# Nanobody variants against an archaeal RidA family protein

The target was a RidA family protein from Archaea: MKKEAVKTGPAPLGLPFSPAVRFGELLFVSGQGPIDKSGKVILGDITTQTKATLENLKRILEAAGSNMDCVLQTTVYLRDLAEYSGMNEAYSSFFHDPKPARTTVQAGNLLFGMKVEVQGIAYVPEKQKQ

The starting nanobody (VHH), numbered sequentially along its chain: QVQLVESGGGLVQAGGSLRLSCAASGFTFSDYAMGWYRQAPGKQRELVAAISEDGIAKYADFVEGRFTISRGNAKNTVYLQMNSLSVEDTAVYYCATLHLIYSELIALYWGQGTQVTVSS

Co-folded model of the target and the binder:
Amino acid sequence: MKKEAVKTGPAPLGLPFSPAVRFGELLFVSGQGPIDKSGKVILGDITTQTKATLENLKRILEAAGSNMDCVLQTTVYLRDLAEYSGMNEAYSSFFHDPKPARTTVQAGNLLFGMKVEVQGIAYVPEKQKQ
Amino acid sequence: QVQLVESGGGLVQAGGSLRLSCAASGFTFSDYAMGWYRQAPGKQRELVAAISEDGIAKYADFVEGRFTISRGNAKNTVYLQMNSLSVEDTAVYYCATLHLIYSELIALYWGQGTQVTVSS
Repeated sequence: MKKEAVKTGPAPLGLPFSPAVRFGELLFVSGQGPIDKSGKVILGDITTQTKATLENLKRILEAAGSNMDCVLQTTVYLRDLAEYSGMNEAYSSFFHDPKPARTTVQAGNLLFGMKVEVQGIAYVPEKQKQ
Repeated sequence: QVQLVESGGGLVQAGGSLRLSCAASGFTFSDYAMGWYRQAPGKQRELVAAISEDGIAKYADFVEGRFTISRGNAKNTVYLQMNSLSVEDTAVYYCATLHLIYSELIALYWGQGTQVTVSS
């Protein structure tokens, strides 16, 4: 069994990392930030940024044949832990029971006014055998 | 094609100042974040400062308030004002386009660099 990069489009970007890596049923997704489709930070409060970040995670999962219900673990990086409750408010609407395992920590710094970054580990559901 | 041309480097005494410029062409300048990097002999290239399309700046910890990045979108130019220079700032300084992909800041296009030498 070998790890495989998830294909996110017709051309590689030449990045020093993969958007997501699949190994068997497992899917490891690069950290996501509150970045819009044009590659700009969505400036706003923690609720706005957490929603944008989790929508980006959802998009990568769906491109890989997974979804938010298949998330096993998240790691949440906050610029400021004082915003923990606002992050939770937005975060809670993205996951059904059983919820993913989670670590939340304060980062020393994040990029360009980002308040939050989220990394995920998920599984890819199998097709029915029959 | 994308071209980035740095200028303004040179020899300066410790405690002095320099202003670097990076003229950009071949792309829509206002669509991209820009960065200044430096590389001293035998060391890894490191980020000095970055500035978003909207003018939000970020600095490496070693800058300690001494440098200011700015951009003139009308002139397609990014600047680095360097004050209170020390011998440890001696390096080749590079301009780069910065692309924010997921949560990573990726330098995709580079200039050829301008030498900054700080003498004691």

Nothing was measured in the lab: all structures were predicted, and each effect was judged by a computed score for the interface.

## 1. S103E

The CDR3 mutation S103E ranked worse than the starting design. Neither the serine nor the longer, negatively charged glutamate gave a reliable placement on the target, so no contacts could explain the difference. The starting design was kept.

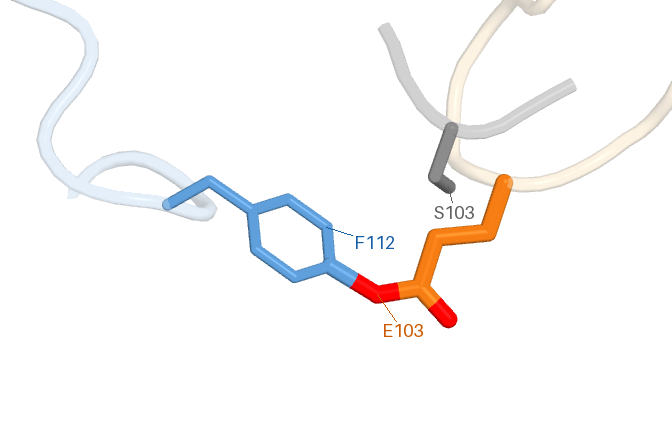
S103E near target Phe112, with the old binder laid onto the new pose, the old side chain in gray, the new one in orange and target residues in blue. Each close-up shows one of several predicted models, with close polar atoms joined by dashes; only those that persist from model to model count as bonds in the text.

## 2. K58N

In CDR2, K58N was far superior by the score and became the best design so far. The nanobody now took up a well-defined position, in which Asn58 hydrogen-bonded to the backbone of target Leu110 and Phe112 and rested against target Leu111. A short amide can both donate and accept hydrogen bonds, which probably suited this loop backbone better than a long, charged lysine did.

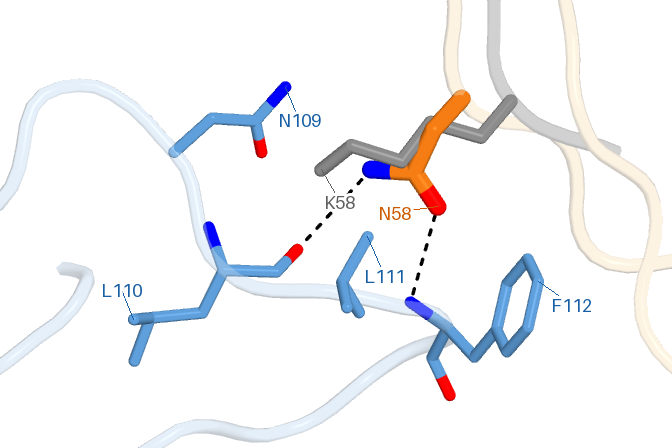
K58N beside target Asn109, Leu110, Leu111 and Phe112.

## 3. S52W

S52W, also in CDR2, was predicted to be very harmful, and serine was retained. Ser52 had sat against target Phe112, whereas the tryptophan variant could not be placed with confidence. There was probably too little room for an indole beside the target's ring.

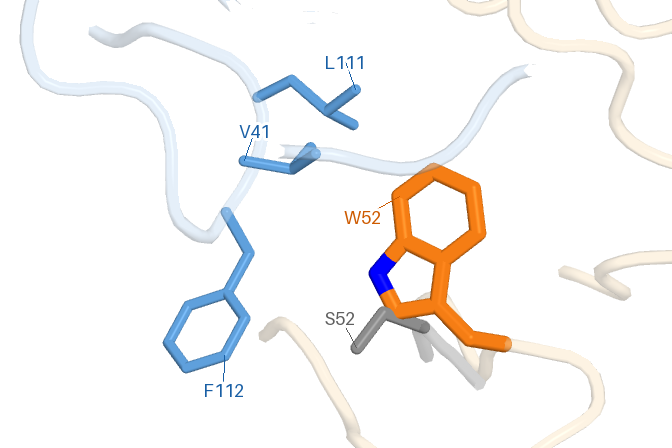
S52W with target Val41, Leu111 and Phe112.

## 4. L100Y

The CDR3 variant L100Y was inferior by the score and was dropped. Leu100 had made nonpolar contacts with target Ile35, Leu111 and Phe112. Tyrosine touched target Ile35, Val41, Phe112 and Met114 and hydrogen-bonded to the backbone of Leu111.

Elsewhere, binder Ser103 gained a contact with target Gln32, but binder Asn58 lost its hydrogen bond to target Leu110, and binder Ile106 left target Pro16. Accommodating the larger ring may have disturbed interactions worth more than those it added.

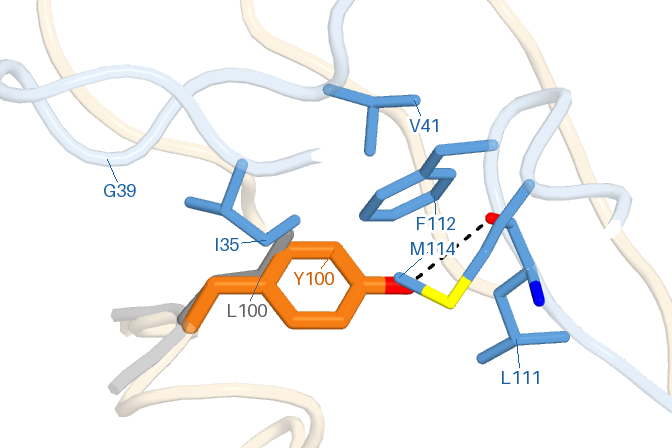
L100Y among target Ile35, Val41, Leu111, Phe112 and Met114.

## 5. L105F

L105F in CDR3 was expected to reduce affinity, so leucine stayed. Leu105 had lain against both Leu111 and Phe112 of the target, while phenylalanine reached only Leu111. New contacts from binder Ile101 to target Phe17, and from binder Tyr102 to target Gln32 and Gly33, did not compensate. A branched side chain seemed to fit this hydrophobic pair better than a flat ring.

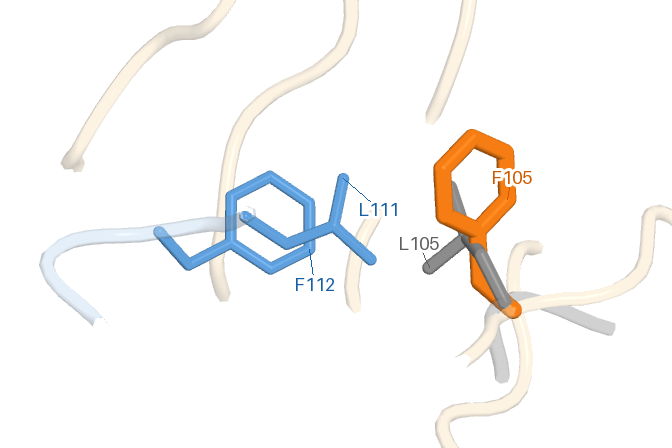
L105F next to target Leu111 and Phe112.

## 6. N58H

With N58H in CDR2, the nanobody ranked far worse than the best design so far. Histidine leaned on target Leu111 and Phe112, and binder Glu53 gained contact with target Lys40, but asparagine's hydrogen bonds to the target backbone were gone. Although histidine can form such bonds, its ring probably could not present its nitrogens where this loop needed them.

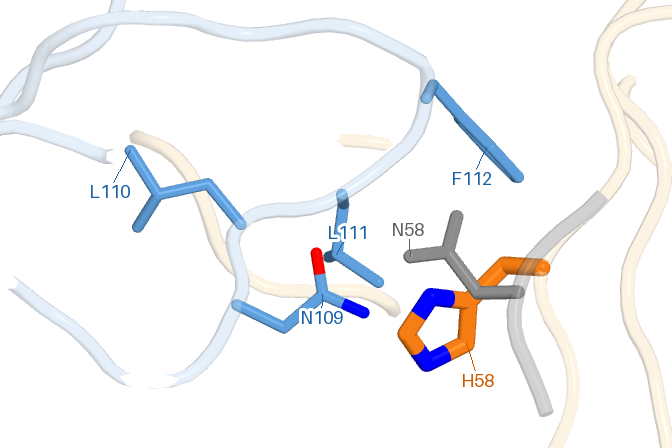
N58H along the target loop from Asn109 to Phe112.

## 7. I106P

The CDR3 mutation I106P was far inferior by the score and was not kept. Ile106 had covered target Leu15, Pro16 and Phe17, and with proline the binding mode became uncertain. Proline has less hydrophobic reach, lacks a backbone NH and restricts the chain, so it may have both removed contacts and reshaped CDR3.

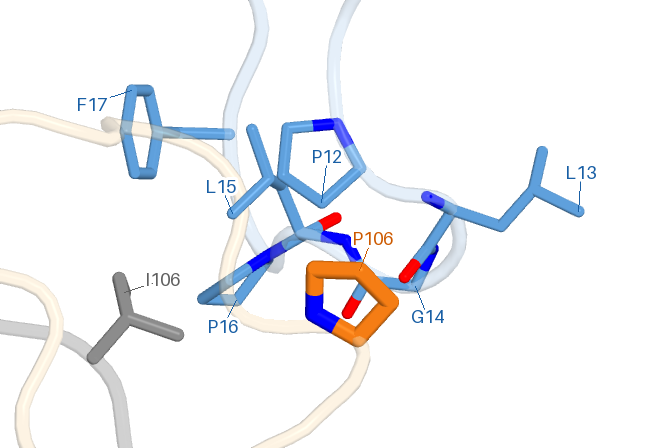
I106P, with the variant laid onto the earlier design's pose, near target residues Pro12 to Phe17.

## 8. S103N

S103N in CDR3 was predicted to be harmless but brought no gain, and Ser103 was retained. Serine had touched target Met114 and Glu117. Asparagine contacted target Gly31, Gln32 and Ile35 and hydrogen-bonded to Glu117 and the Gly33 backbone.

Binder Asp54 also gained contact with target Leu43, while binder Tyr102 and Ile106 lost target Ile60 and Pro16, respectively. The gains and losses may have cancelled out.

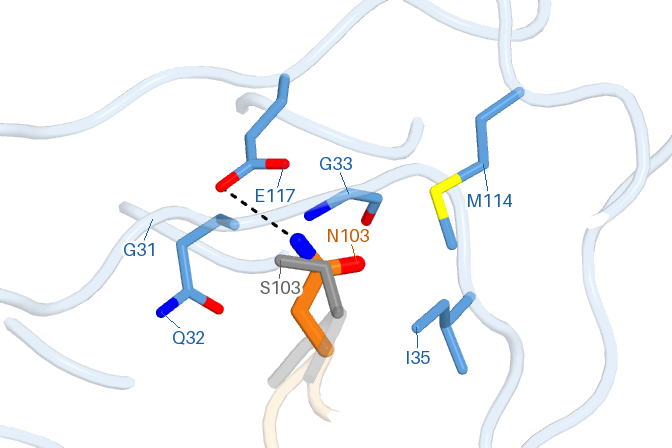
S103N with target Gly31, Gln32, Gly33, Ile35, Met114 and Glu117.

## 9. E53R and L100W

Together, E53R in CDR2 and L100W in CDR3 were expected to reduce affinity sharply, and neither was carried forward. Glu53 had only grazed target Lys40, while Leu100 had nestled among target Ile35, Leu111 and Phe112. The double variant had no dependable placement. Tryptophan may have been too bulky, or arginine may have been repelled by the target lysine, but the two effects could not be separated.

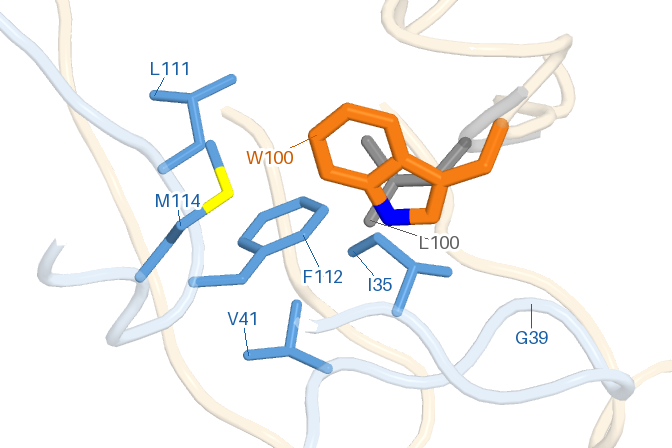
L100W among target Ile35, Val41, Leu111, Phe112 and Met114.

## 10. I56S

The CDR2 variant I56S ranked worse and was set aside. Ile56 had spanned target Leu43 and Phe112, but serine kept only Phe112. Binder Ile101 also lost target Pro12, although binder Glu53 gained target Lys40. Serine was probably too short to cover this nonpolar surface.

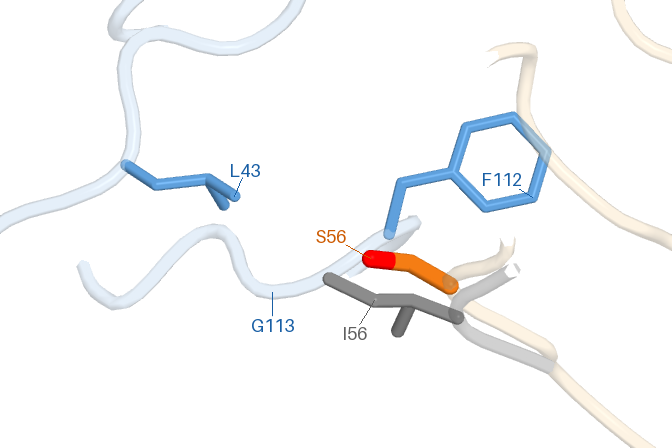
I56S near target Leu43, Phe112 and Gly113.

## 11. I56R

At the same position, I56R was about level by the score, so isoleucine stayed. Arginine preserved the contacts with target Leu43 and Phe112, and binder Glu53 again met target Lys40. The aliphatic part of arginine can stand in for a hydrophobic residue, which suggested that reach mattered more here than charge.

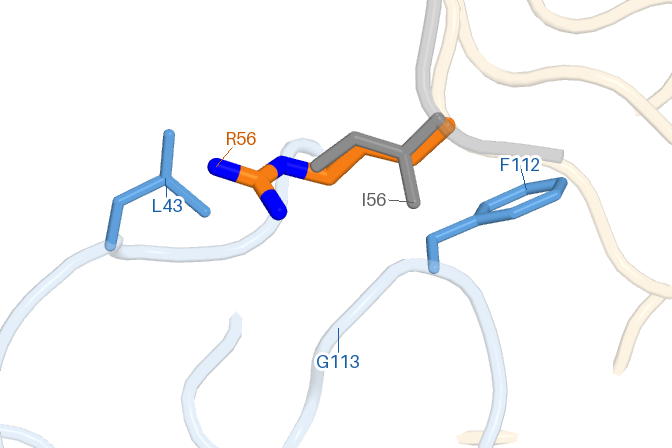
I56R near target Leu43, Phe112 and Gly113.

## 12. Y102G

Y102G in CDR3 was expected to enhance affinity, and it joined K58N in the best design so far. Tyr102 had hydrogen-bonded to target Thr8 and touched target Phe17, Pro19 and Ile60. Glycine gave these up and formed a backbone-to-backbone hydrogen bond with target Gly33.

Its neighbours also gained: binder Ser103 made a similar backbone bond with target Gly31, and binder Ile101 reached target Phe17. Glycine's small size and flexibility probably let CDR3 settle closer to the target's main chain.

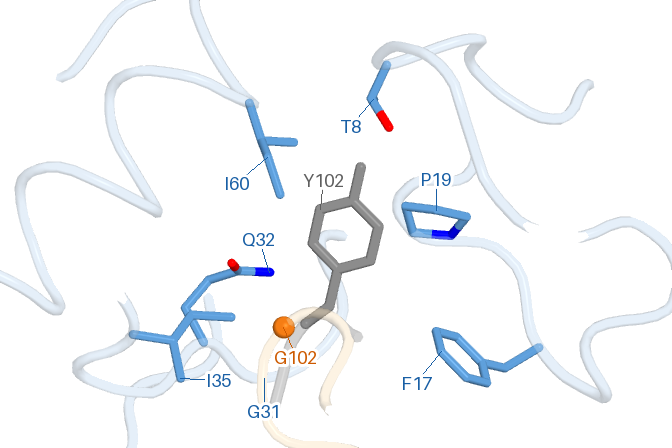
Y102G with target Thr8, Phe17, Pro19, Gly31, Gln32, Ile35 and Ile60.

## 13. S52G

Against this updated design, the CDR2 mutation S52G ranked far worse. Ser52 had supported target Phe112, which glycine hardly reached. Binder Ile56 also lost target Leu43, and binder Leu100 lost target Met114. Taken with S52W, this suggested that the position needed a small side chain to fill the space beside the ring, and perhaps to steady CDR2.

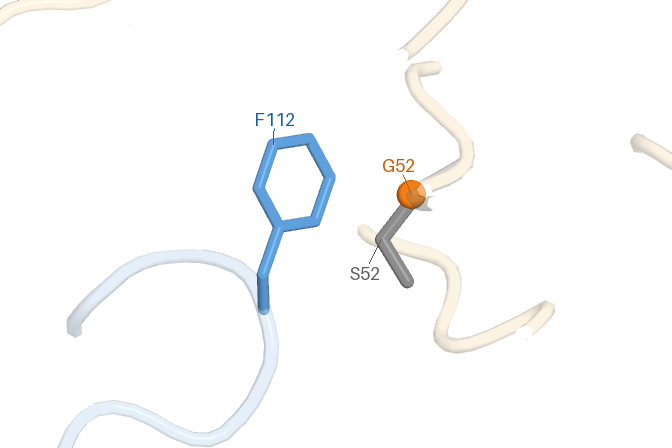
S52G beside target Phe112.

## 14. N58A

N58A in CDR2 was predicted to be highly harmful, and asparagine was kept. Alanine made no consistent contact with the target, losing the hydrogen bonds to its Leu110 and Phe112 backbone and the contact with Leu111. Binder Leu100 also parted from target Met114. Lysine, histidine and alanine had now all ranked far below asparagine, which pointed to the geometry of its amide as the likely requirement.

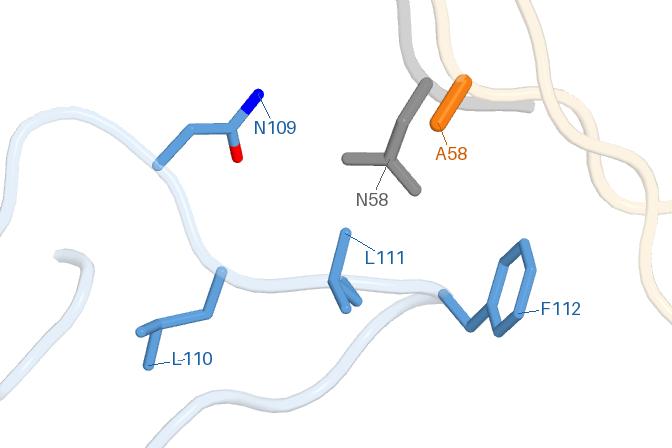
N58A along the target loop from Asn109 to Phe112.

## 15. L105N

A large reduction in affinity was expected from the CDR3 mutation L105N, which was discarded. Where leucine had met target Leu111 and Phe112, asparagine left the whole complex poorly defined. The two side chains are similar in size, so the likely cause was a polar amide facing a hydrophobic surface.

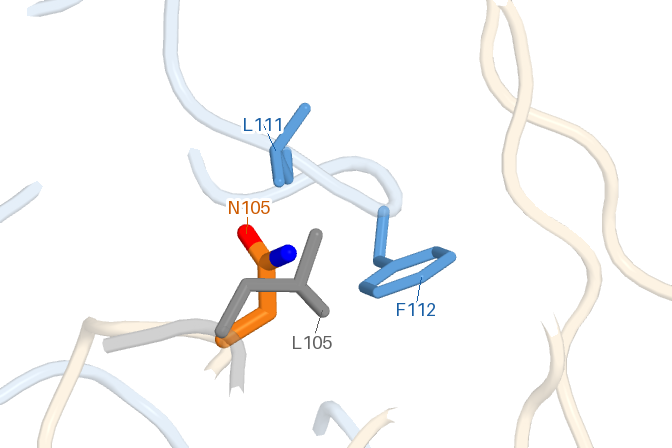
L105N next to target Leu111 and Phe112.

## 16. H99R and I101F

The paired CDR3 mutations H99R and I101F were predicted to be helpful, and both entered the best design so far. His99 had made no lasting contact, whereas Arg99 hydrogen-bonded to the backbone of target Ser38. Phe101 kept isoleucine's contacts with target Pro12, Leu15 and Phe17 and added Ala11 and Pro19. Binder Ile106 lost target Pro16.

The added hydrogen bond, the broader nonpolar coverage or both could have produced the gain, since neither mutation was tried alone.

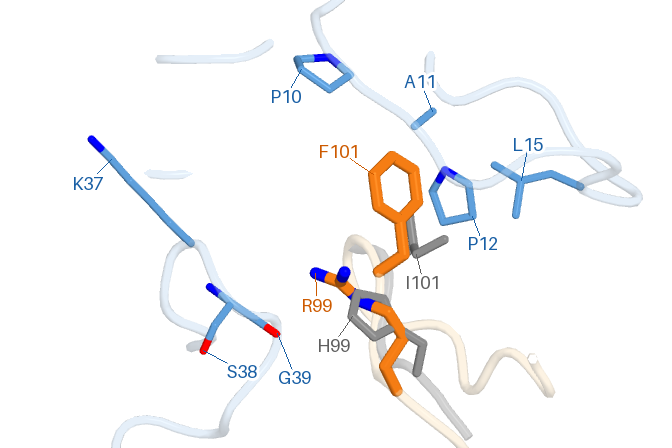
I101F and H99R with target Pro10, Ala11, Pro12, Leu15, Lys37, Ser38 and Gly39.

## 17. R99K

R99K in CDR3 ranked about the same as the best design so far, and arginine remained. Lysine also hydrogen-bonded to the backbone of target Ser38, and binder Glu53 gained contact with target Lys40. Either long, positively charged donor appeared able to serve here.

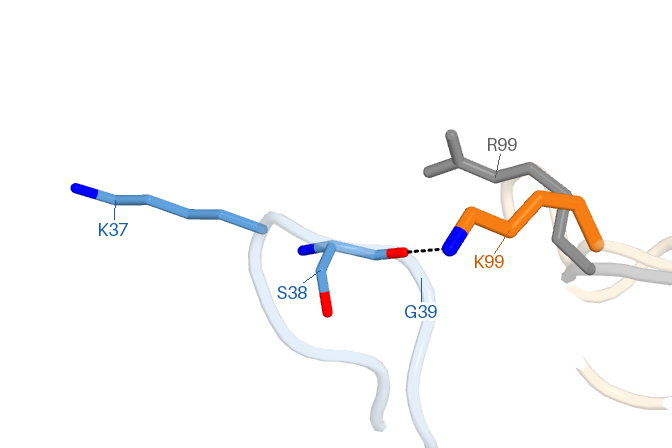
R99K near target Lys37, Ser38 and Gly39.

## 18. I56V and S103K

The variant combining I56V in CDR2 with S103K in CDR3 was inferior by the score. Valine kept target Phe112 but fell short of target Leu43. Ser103 had hydrogen-bonded to target Glu117 and the Gly31 backbone. Lysine formed a salt bridge with Glu117 and touched target Gly31, Gln32 and Met114, but the hydrogen bonds to Gly31 disappeared.

Binder Gly102 also lost its bond to target Gly33 and binder Ile106 lost target Phe17, while binder Glu53 gained target Lys40. Shorter reach at position 56 and disrupted backbone pairing in CDR3 were both plausible causes, and neither mutation could be blamed alone.

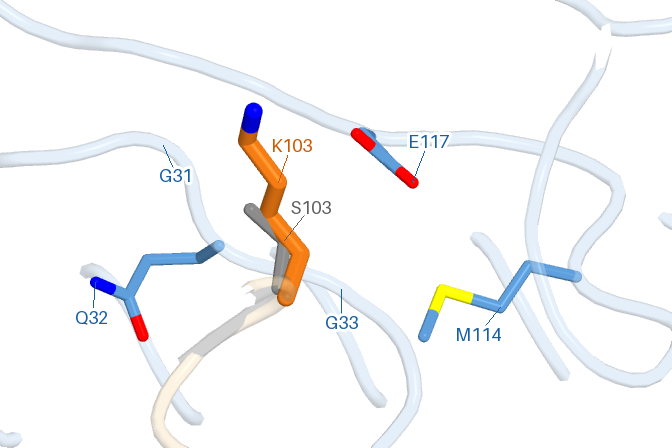
S103K with target Gly31, Gln32, Gly33, Met114 and Glu117.

## The final design and what the predictions favored

The best design overall carried K58N, H99R, I101F and Y102G. It ranked far better than the start and had a confidently predicted interface.

Its sequence: QVQLVESGGGLVQAGGSLRLSCAASGFTFSDYAMGWYRQAPGKQRELVAAISEDGIANYADFVEGRFTISRGNAKNTVYLQMNSLSVEDTAVYYCATLRLFGSELIALYWGQGTQVTVSS

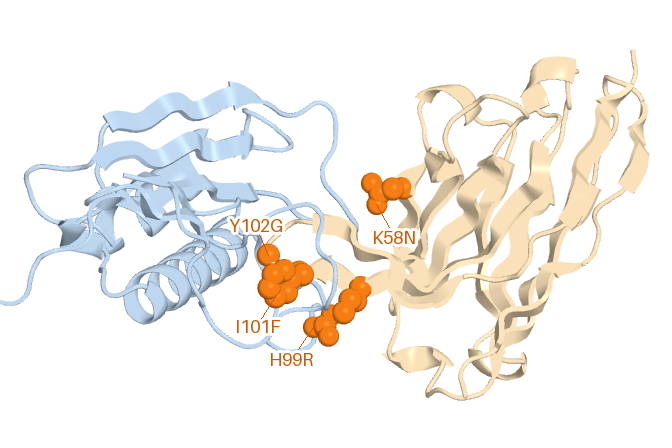
The whole final complex, with the target in pale blue, the binder in pale orange and the side chains that differ from the start as orange spheres.

The predictions favored a binder that enclosed target Phe112 and bonded to the backbone of its loop. Binder Ala33, Ala50, Ser52, Ile56, Leu100 and Leu105 surrounded that residue, while Asn58 supplied the hydrogen bonds. Binder position 52 did best with a small serine, positions 100 and 105 with leucine, and position 56 with a side chain able to reach target Leu43, either isoleucine or arginine.

In CDR3, they favored glycine at 102 and a compact polar residue at 103, where the final design paired with the backbone of target Gly33 and Gly31. Hydrophobic binder residues at 101 and 106 covered target Leu15 and Phe17, and arginine or lysine at 99 reached the backbone of target Ser38. Binder Asp54 in CDR2 added a salt bridge to target Lys40, though its contribution was not tested.

The changes to avoid in the binder, by these predictions, were replacing Asn58, putting glycine or tryptophan at 52, shortening 56 to serine, and introducing aromatic rings at 100 or 105, a polar residue at 105 or proline at 106. Variants with a long, charged residue at 103 also ranked worse, although the lysine was tried only alongside another mutation.